Mutational analysis of a minibinder against a bacterial DUF1643 domain-containing protein

The target was a DUF1643 domain-containing protein from bacteria.

Target sequence: MECSAVFSQDRKYRYVLTRVWDKNKPMLVFVGLNPSIADETKDDPTIKKCIKFAQYWGYGGFYMLNLFAIVSTDPSVIYSAKDPIGKENDKMLADYSSKVDKVVCAWGNNGSYQGRSKEVLDALKNKFYIKLNTSGEPAHPLFLKGDLKLQKF

Starting binder sequence: NREILRQLRIKEAEYNDEAVSLREQYAESGGADREEVFEIMKELAKFMAGLKAAVARREVKVANQ

Modelled complex:
């Protein structure tokens, strides 16, 4: 499996995480809330779940981007940071979404923080979700059954 | 502290709703499908416990402001 990540120079932001297991199949984009502990070679439970979903849907890899690119094991950092988004994040979202047929939004209810989810959804053209929460936000993938299908916004 | 607590409570509400959904799925399923749902329920319960503790700690901090 090919593994890579794009960080800011000071590594405070992770803009893109890449996983590829079959170069003969198309790539997918996921957009989560914010990066956690996964890096170039280490997968967290969310990344592992996303691999299973993408394989189930017939994809050969994915790019993981986020509403907020700030790297944190402490959720309070998002709230306290002057810039939780990261200056390159919107450009990365636009660039990577243009490379794929489907962008899977899966950031959970906290995506509404500072109006960020609406801002990103308004900019995306090829947007999908696995499940919508009652809030109207696309559900985080970790606790979903693996046989769910993509739905278009 | 207040915004952090608000965000934790938003996540807690989401996890509570997912727990209800998984219990319903468990009741309606069988075989391998039920086993998958049960494993997800166990993982969610771990995250819920950690989240409840984080909420409680932040509530104390807000009360002491």
């Amino acid at each position: 499996m090919e593994c890579s990540a794009v960080f800011s120079q000071d590594r405070k932001y992770r803009y893109v995480l890449t996983r590829v297991w079959d170069k003969n199949k198309p790539m997918l984009v996921f957009v989560g809330l914010n990066p956690s502990i996964a890096d170039e070679t280490k997968d967290d439970p969310t990344i592992k779940k996303c691999i299973k979903f993408a394989q189930y849907w017939g994809y050969g890899g994915f790019y993981m981007l986020n509403l907020f690119a700030i790297v944190s094991t402490d959720p309070s950092v998002i709230y306290s940071a002057k810039d939780p988004i990261g200056k390159e994040n919107d450009k990365m979202l636009a660039d990577y979404s243009s490379k794929v047929d489907k962008v899977v939004c899966a950031w959970g209810n906290n995506g509404s923080y500072q109006g960020r989810s609406k801002e990103v959804l308004d900019a995306l053209k090829n947007k999908f979700y696995i499940k919508l929460n009652t809030s109207g936000e696309p559900a985080h993938p970790l606790f979903l059954k693996g046989d769910l299908k993509l739905q278009k916004f | 502290n207040r915004e952090i607590l608000r965000q934790l409570r938003i996540k807690e509400a989401e996890y509570n709703d997912e727990a209800v959904s998984l219990r319903e799925q468990y009741a309606e399923s069988g075989g391998a499908d039920r086993e998958e749902v049960f494993e997800i329920m166990k993982e969610l319960a771990k995250f819920m416990a950690g989240l409840k503790a984080a909420v409680a700690r932040r509530e104390v901090k807000v009360a002491n402001q």

All structures and binding outcomes described here were computed rather than measured.

1. The first variant carried E18->W in helix 1 of the binder, where the glutamate had formed a salt bridge with target K131 and rested against target F143. With this mutation in place, predicted binding stayed level, and the starting design was retained. The tryptophan lay against target L144 instead, so a new nonpolar contact may have offset those given up.

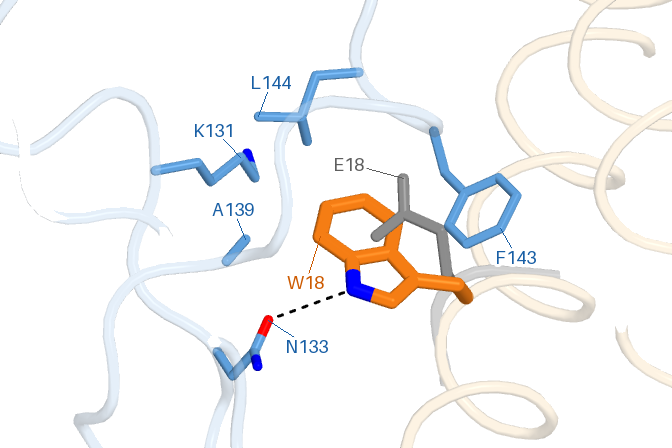
E18->W near target K131, F143 and L144, with the old side chain in gray, the new one in orange and target residues in blue. Each close-up shows one of several predicted models, with close polar atoms joined by dashes; the text counts only contacts that most of the models share.

2. E3->L, K11->G and R58->G were made together. Binder E3 had contacted target Y113, K11 had hydrogen-bonded to target N110, and R58 had grazed target S76. Predicted affinity after these mutations was greatly reduced. No reliable complex emerged, possibly because a glycine in each helix loosened the fold as well as removing side-chain contacts.

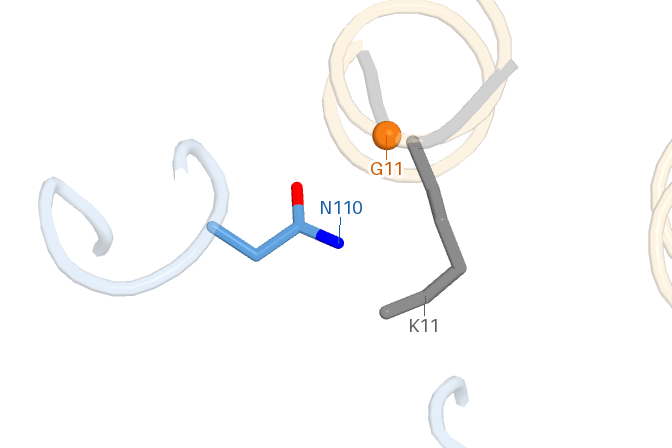
K11->G beside target N110.

3. G50->I replaced a helix 2 glycine that had no stable contact with the target. Following this mutation, the binder was expected to bind more tightly, and it became the best design so far. I50 made no lasting contact either, although binder I4 gained target S80 and binder E14 lost its packing against target N133. The benefit may have been indirect, since isoleucine restrains a helical backbone more than glycine does.

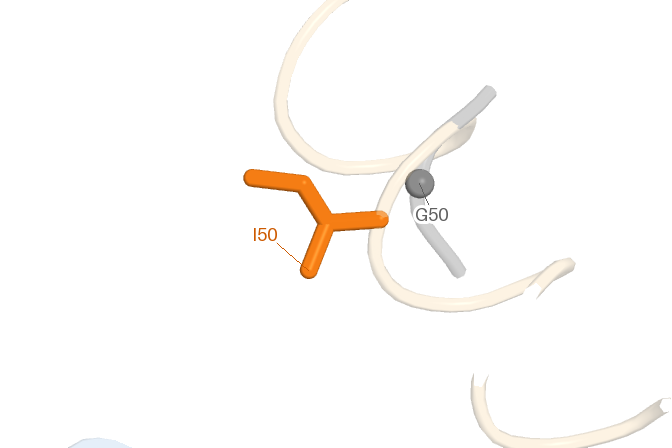
G50->I, with no target residue near enough to be drawn.

4. The next variant combined L22->Q, D33->E and E36->S. Binder L22 had brushed target F143, D33 had formed a salt bridge with target K145, and E36 had contacted that lysine and hydrogen-bonded to the backbone of target G146. Introducing them gave a steep decline in modelled binding. The binder could not be placed with confidence, so a weakened hold on this target loop remained only a possibility.

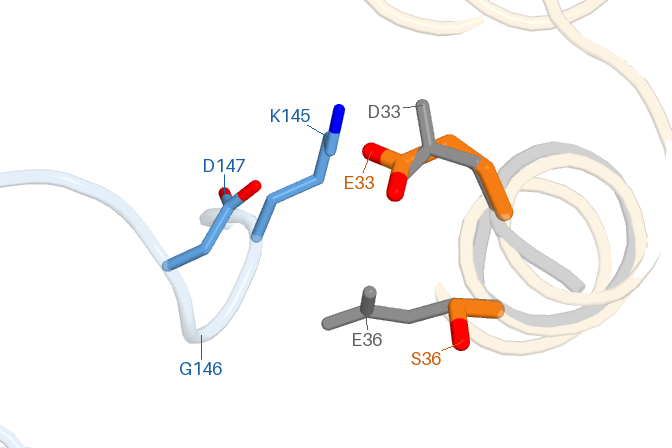
E36->S and D33->E, overlaid on the earlier pose near target K145, G146 and D147.

5. S21->D altered a helix 1 serine at the edge of contact with target K131. With aspartate in place, computed binding held steady, and the mutation was not kept. Despite its complementary charge, D21 also only skimmed the lysine, which probably explained the lack of effect.

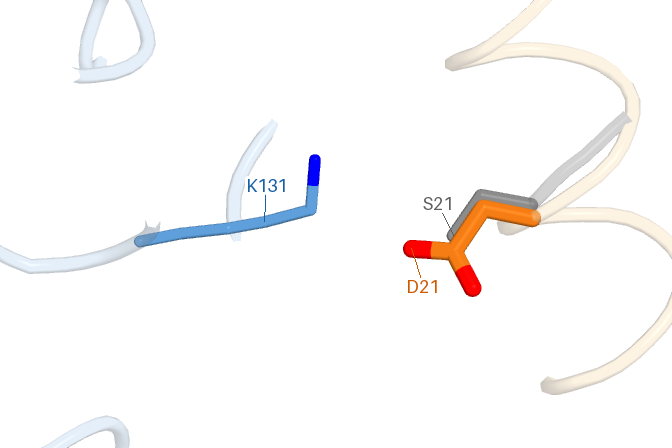
S21->D beside target K131.

6. D17->Y replaced a helix 1 residue in faint contact with target T134. Predicted affinity afterwards was essentially unchanged, and D17 was retained. The tyrosine grazed target K131, while binder E18, L22 and Q25 gained contacts with target F143. These may have balanced the loss of the salt bridges to target K131 and K145.

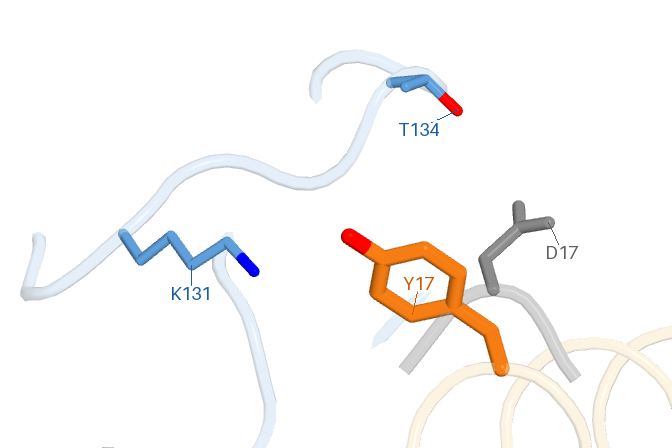
D17->Y near target K131 and T134.

7. Q7->I removed a helix 1 glutamine that lay against target Y79 and Y113 and formed backbone and side-chain hydrogen bonds with target N110. Following this mutation, the binder was predicted to bind far less tightly. No dependable pose was found. Isoleucine is shorter, branched and nonpolar, which suggested that this site needed reach and a hydrogen-bonding side chain.

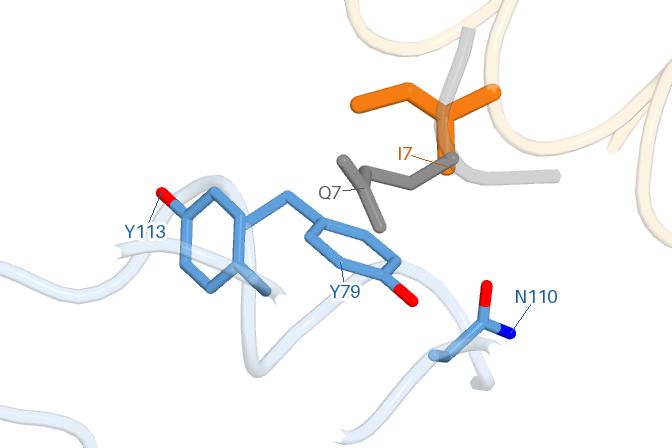
Q7->I among target Y79, N110 and Y113.

8. I4->L, I10->D and E36->N were tested together. Binder I4 had touched target S76, Y79 and S80, I10 had leaned on target N109, and E36 had engaged target K145 and G146. Their introduction brought a large drop in computed binding. The arrangement of the complex was uncertain. Placing a charge at the packed position 10 may have been costly, but its effect was not isolated.

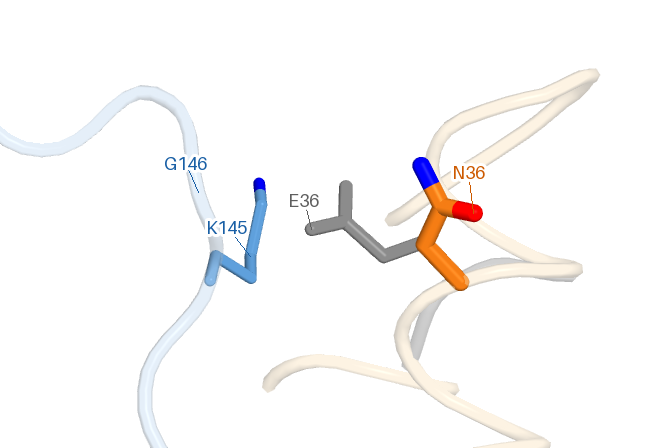
E36->N, overlaid on the earlier pose near target K145 and G146.

9. Q7->Y was combined with D17->N and V37->D. Binder Q7 had engaged target Y79, N110 and Y113, D17 had brushed target T134, and V37 had rested on target K145. With these mutations in place, predicted binding fell sharply. No trustworthy pose remained. A rigid ring at position 7 or a charge at the formerly nonpolar position 37 could have contributed.

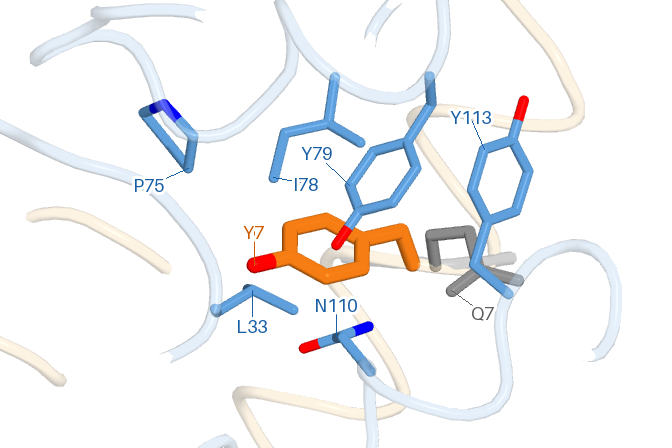
Q7->Y, overlaid on the earlier pose among target P75, Y79, N110 and Y113.

10. L22->P changed a helix 1 leucine that only just reached target F143. Modelled affinity after the mutation was much reduced. The binder had no well-defined placement. Because proline lacks the amide hydrogen needed within a helix, backbone distortion was a likelier cause than the loss of so marginal a contact.

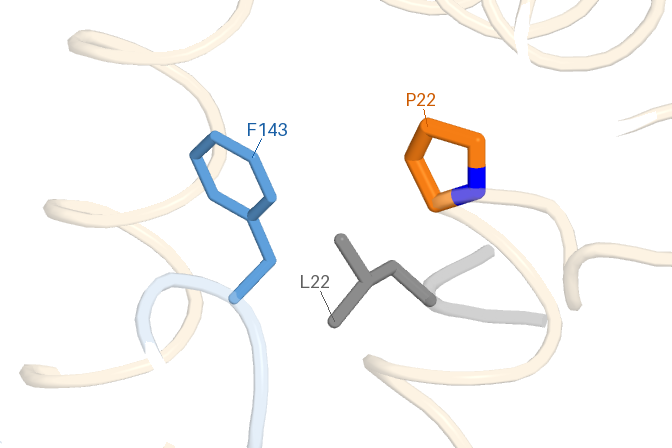
L22->P, overlaid on the earlier pose beside target F143.

11. This variant carried E18->N, E28->K and R58->Y. Binder E18 had formed a salt bridge with target K131, E28 had no regular partner, and R58 had skimmed target S76. Following these mutations, the binder was expected to bind more tightly, and it became the best design so far. N18 settled against target F143 and Y58 against target S76, while K28 stayed free. Closer packing at either site could have accounted for the gain.

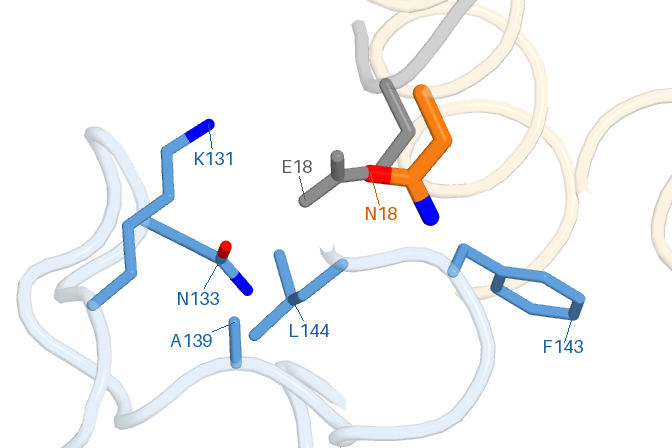
E18->N near target K131, F143 and L144.

12. E14->M, D33->E and L44->F came next. Binder E14 had lain against target G108 and N109 and hydrogen-bonded to target N133 and the N109 backbone. Binder D33 had paired with target K145, and L44 had contacted target F143. Introducing the mutations produced a large decline in predicted binding. M14 and F44 kept the packing, but the hydrogen bonds at position 14 and the salt bridge disappeared, as did hydrogen bonds from binder K11 and E36. Methionine's inability to stand in for a carboxylate was one plausible cause.

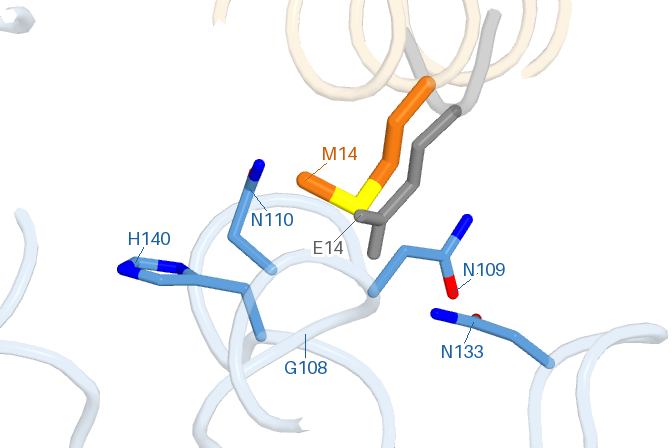
E14->M near target G108, N109 and N133.

13. V55->I enlarged a helix 2 residue with no persistent target contact. With it in place, modelled binding stayed level, and valine was retained. I55 also lacked a partner, consistent with a conservative change outside the interface.

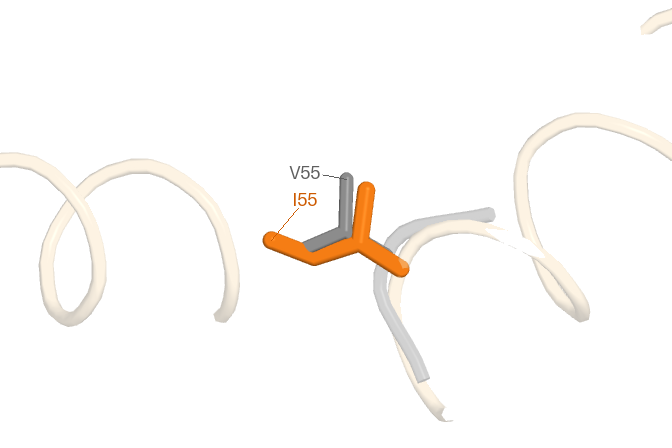
V55->I, with no target residue within drawing distance.

14. Q7->N, L8->P and L44->F were made together. Binder Q7 had engaged target Y79, N110 and Y113, L8 had covered target P75 and S76, and L44 had met target F143. Computed affinity after these mutations was greatly reduced. No credible pose was obtained. Proline may have disrupted helix 1, and the shorter asparagine may have fallen short of target N110.

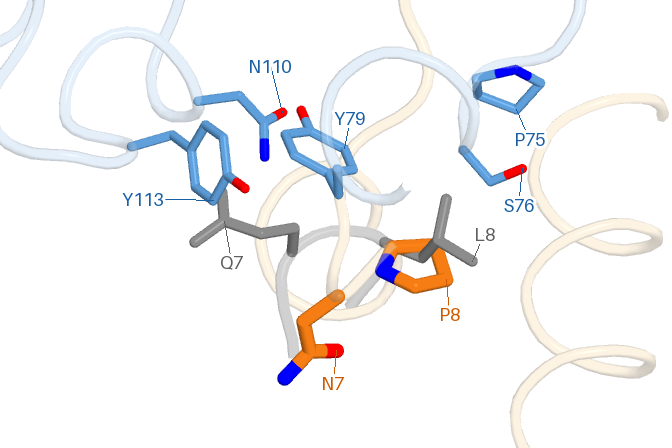
Q7->N and L8->P, overlaid on the earlier pose near target P75, S76, Y79, N110 and Y113.

15. K11->L, A19->S and L22->I all lay in helix 1. Binder K11 had touched and hydrogen-bonded to target N110, A19 had no stable contact, and L22 had grazed target F143. Following these mutations, the binder was predicted to bind less tightly. L11 still met target N110, with a backbone hydrogen bond, but links to target K145 and G146 from binder D33 and E36 were lost. Serine and isoleucine also favor helices less than the residues they replaced, which may have contributed.

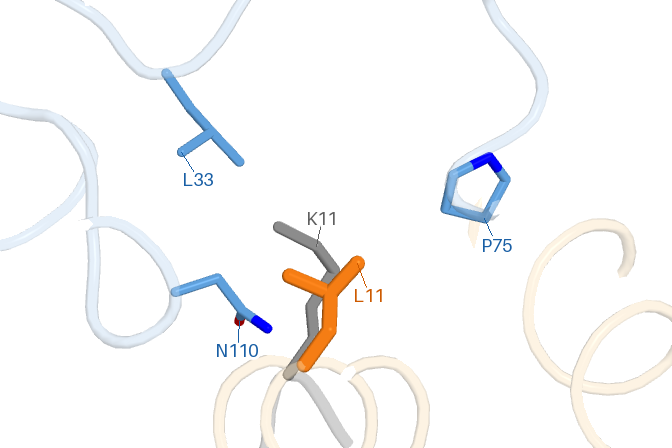
K11->L near target L33, P75 and N110.

16. The reversion K28->E accompanied F47->R and M48->R in helix 2. Only F47 had made steady contacts, with target L142 and F143. Introducing these mutations gave an improvement in predicted binding, and the variant became the best design so far. R47 hydrogen-bonded to target T46, E28 brushed target K145, and R48 had no regular partner. Binder E36 gained a salt bridge with target K52, and binder L22 and Q25 engaged target F143. Together these may have outweighed losses that included the binder's K11 hydrogen bond and D33 salt bridge.

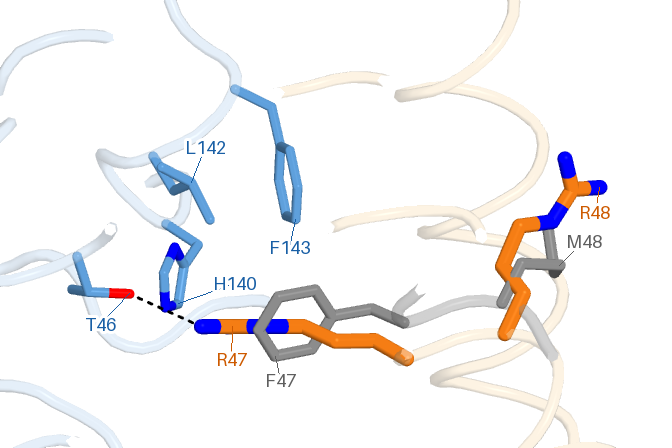
F47->R and M48->R near target T46, H140, L142 and F143.

17. I4->V, E12->R and S21->D were combined in helix 1. Binder I4 had contacted target Y79 and S80, E12 had no lasting contact, and S21 had skimmed target F143. With these mutations in place, computed binding stayed level, and they were not kept. V4 added target S76, D21 formed a salt bridge with target K131, and binder E3 and K11 regained earlier interactions. The added contacts did not explain the neutral result.

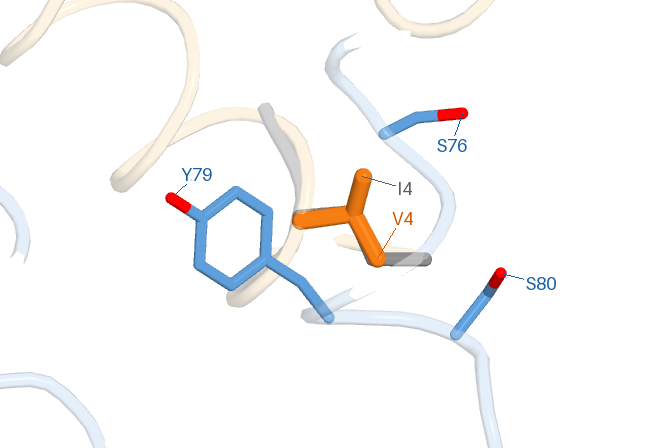
I4->V beside target S76, Y79 and S80.

18. This variant carried R6->M, Q7->R and S21->D. Binder R6 had no steady partner, Q7 had engaged target Y79, N110 and Y113, and S21 had grazed target F143. Predicted affinity after these mutations was about the same, and none was carried forward. R7 preserved the glutamine's contacts and added a hydrogen bond to target S112, D21 paired with target K131, and M6 stayed free. Arginine, being long, flexible and polar, could apparently fill the glutamine's role.

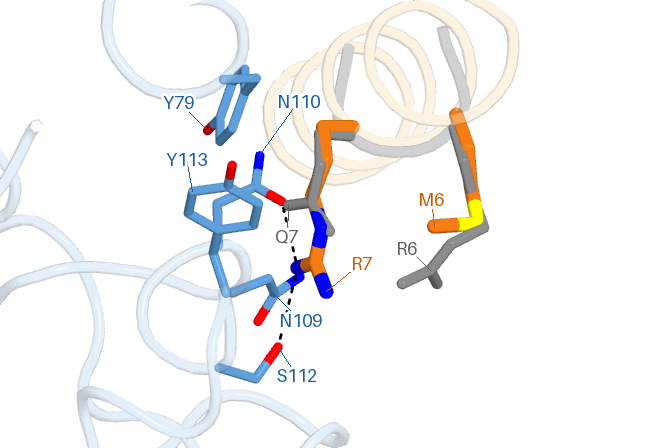
Q7->R and R6->M near target Y79, N110, S112 and Y113.

The best design overall was variant 16, which was predicted to bind far more tightly than the starting design. It differed from the start by E18->N, F47->R, M48->R, G50->I and R58->Y.

Final binder sequence: NREILRQLRIKEAEYNDNAVSLREQYAESGGADREEVFEIMKELAKRRAILKAAVARYEVKVANQ

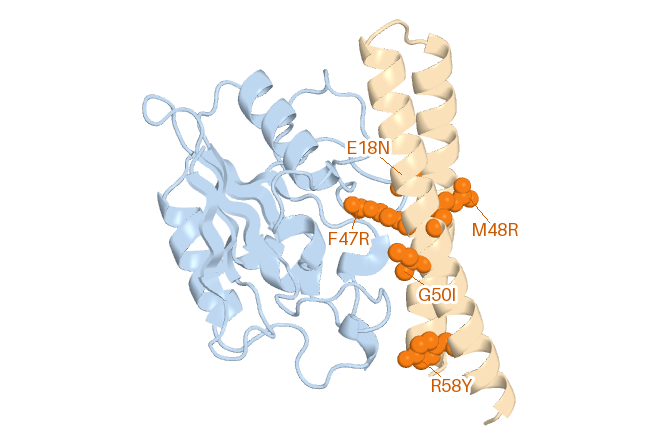
The final complex, with the target in pale blue, the binder in pale orange and side chains that differ from the start as orange spheres.

Overall, the predictions favored a binder whose first helix offered hydrogen bonds to the target's asparagines. Position 7 suited a long polar side chain, glutamine or apparently arginine, that reached target N110 while lying against Y79 and Y113. Glutamate at position 14 bonded to target N109 and N133, although it was only replaced alongside other mutations. Binder I4, L8, I10 and K11 supplied the surrounding packing.

Target F143 was enclosed by binder Y15, N18, L22, I40 and L44, a largely nonpolar group, with binder Q25 bonding to its backbone. Along helix 2, the favored design placed charged E36 and R57 opposite target K52 and D74, and the hydrogen-bond donor R47 at target T46. Nonpolar I50, L51 and A54 covered target P75, and Y58 met target S76. Of the retained mutations, only G50->I was shown to improve predicted binding by itself, and salt bridges to target K131 and K145 appeared dispensable.

The predictions disfavored isoleucine at position 7 and proline within helix 1. Less certainly, because the evidence came from combined mutations, they argued against adding glycine to the helices, placing aspartate at the packed positions 10 and 37, and removing the carboxylate at position 14.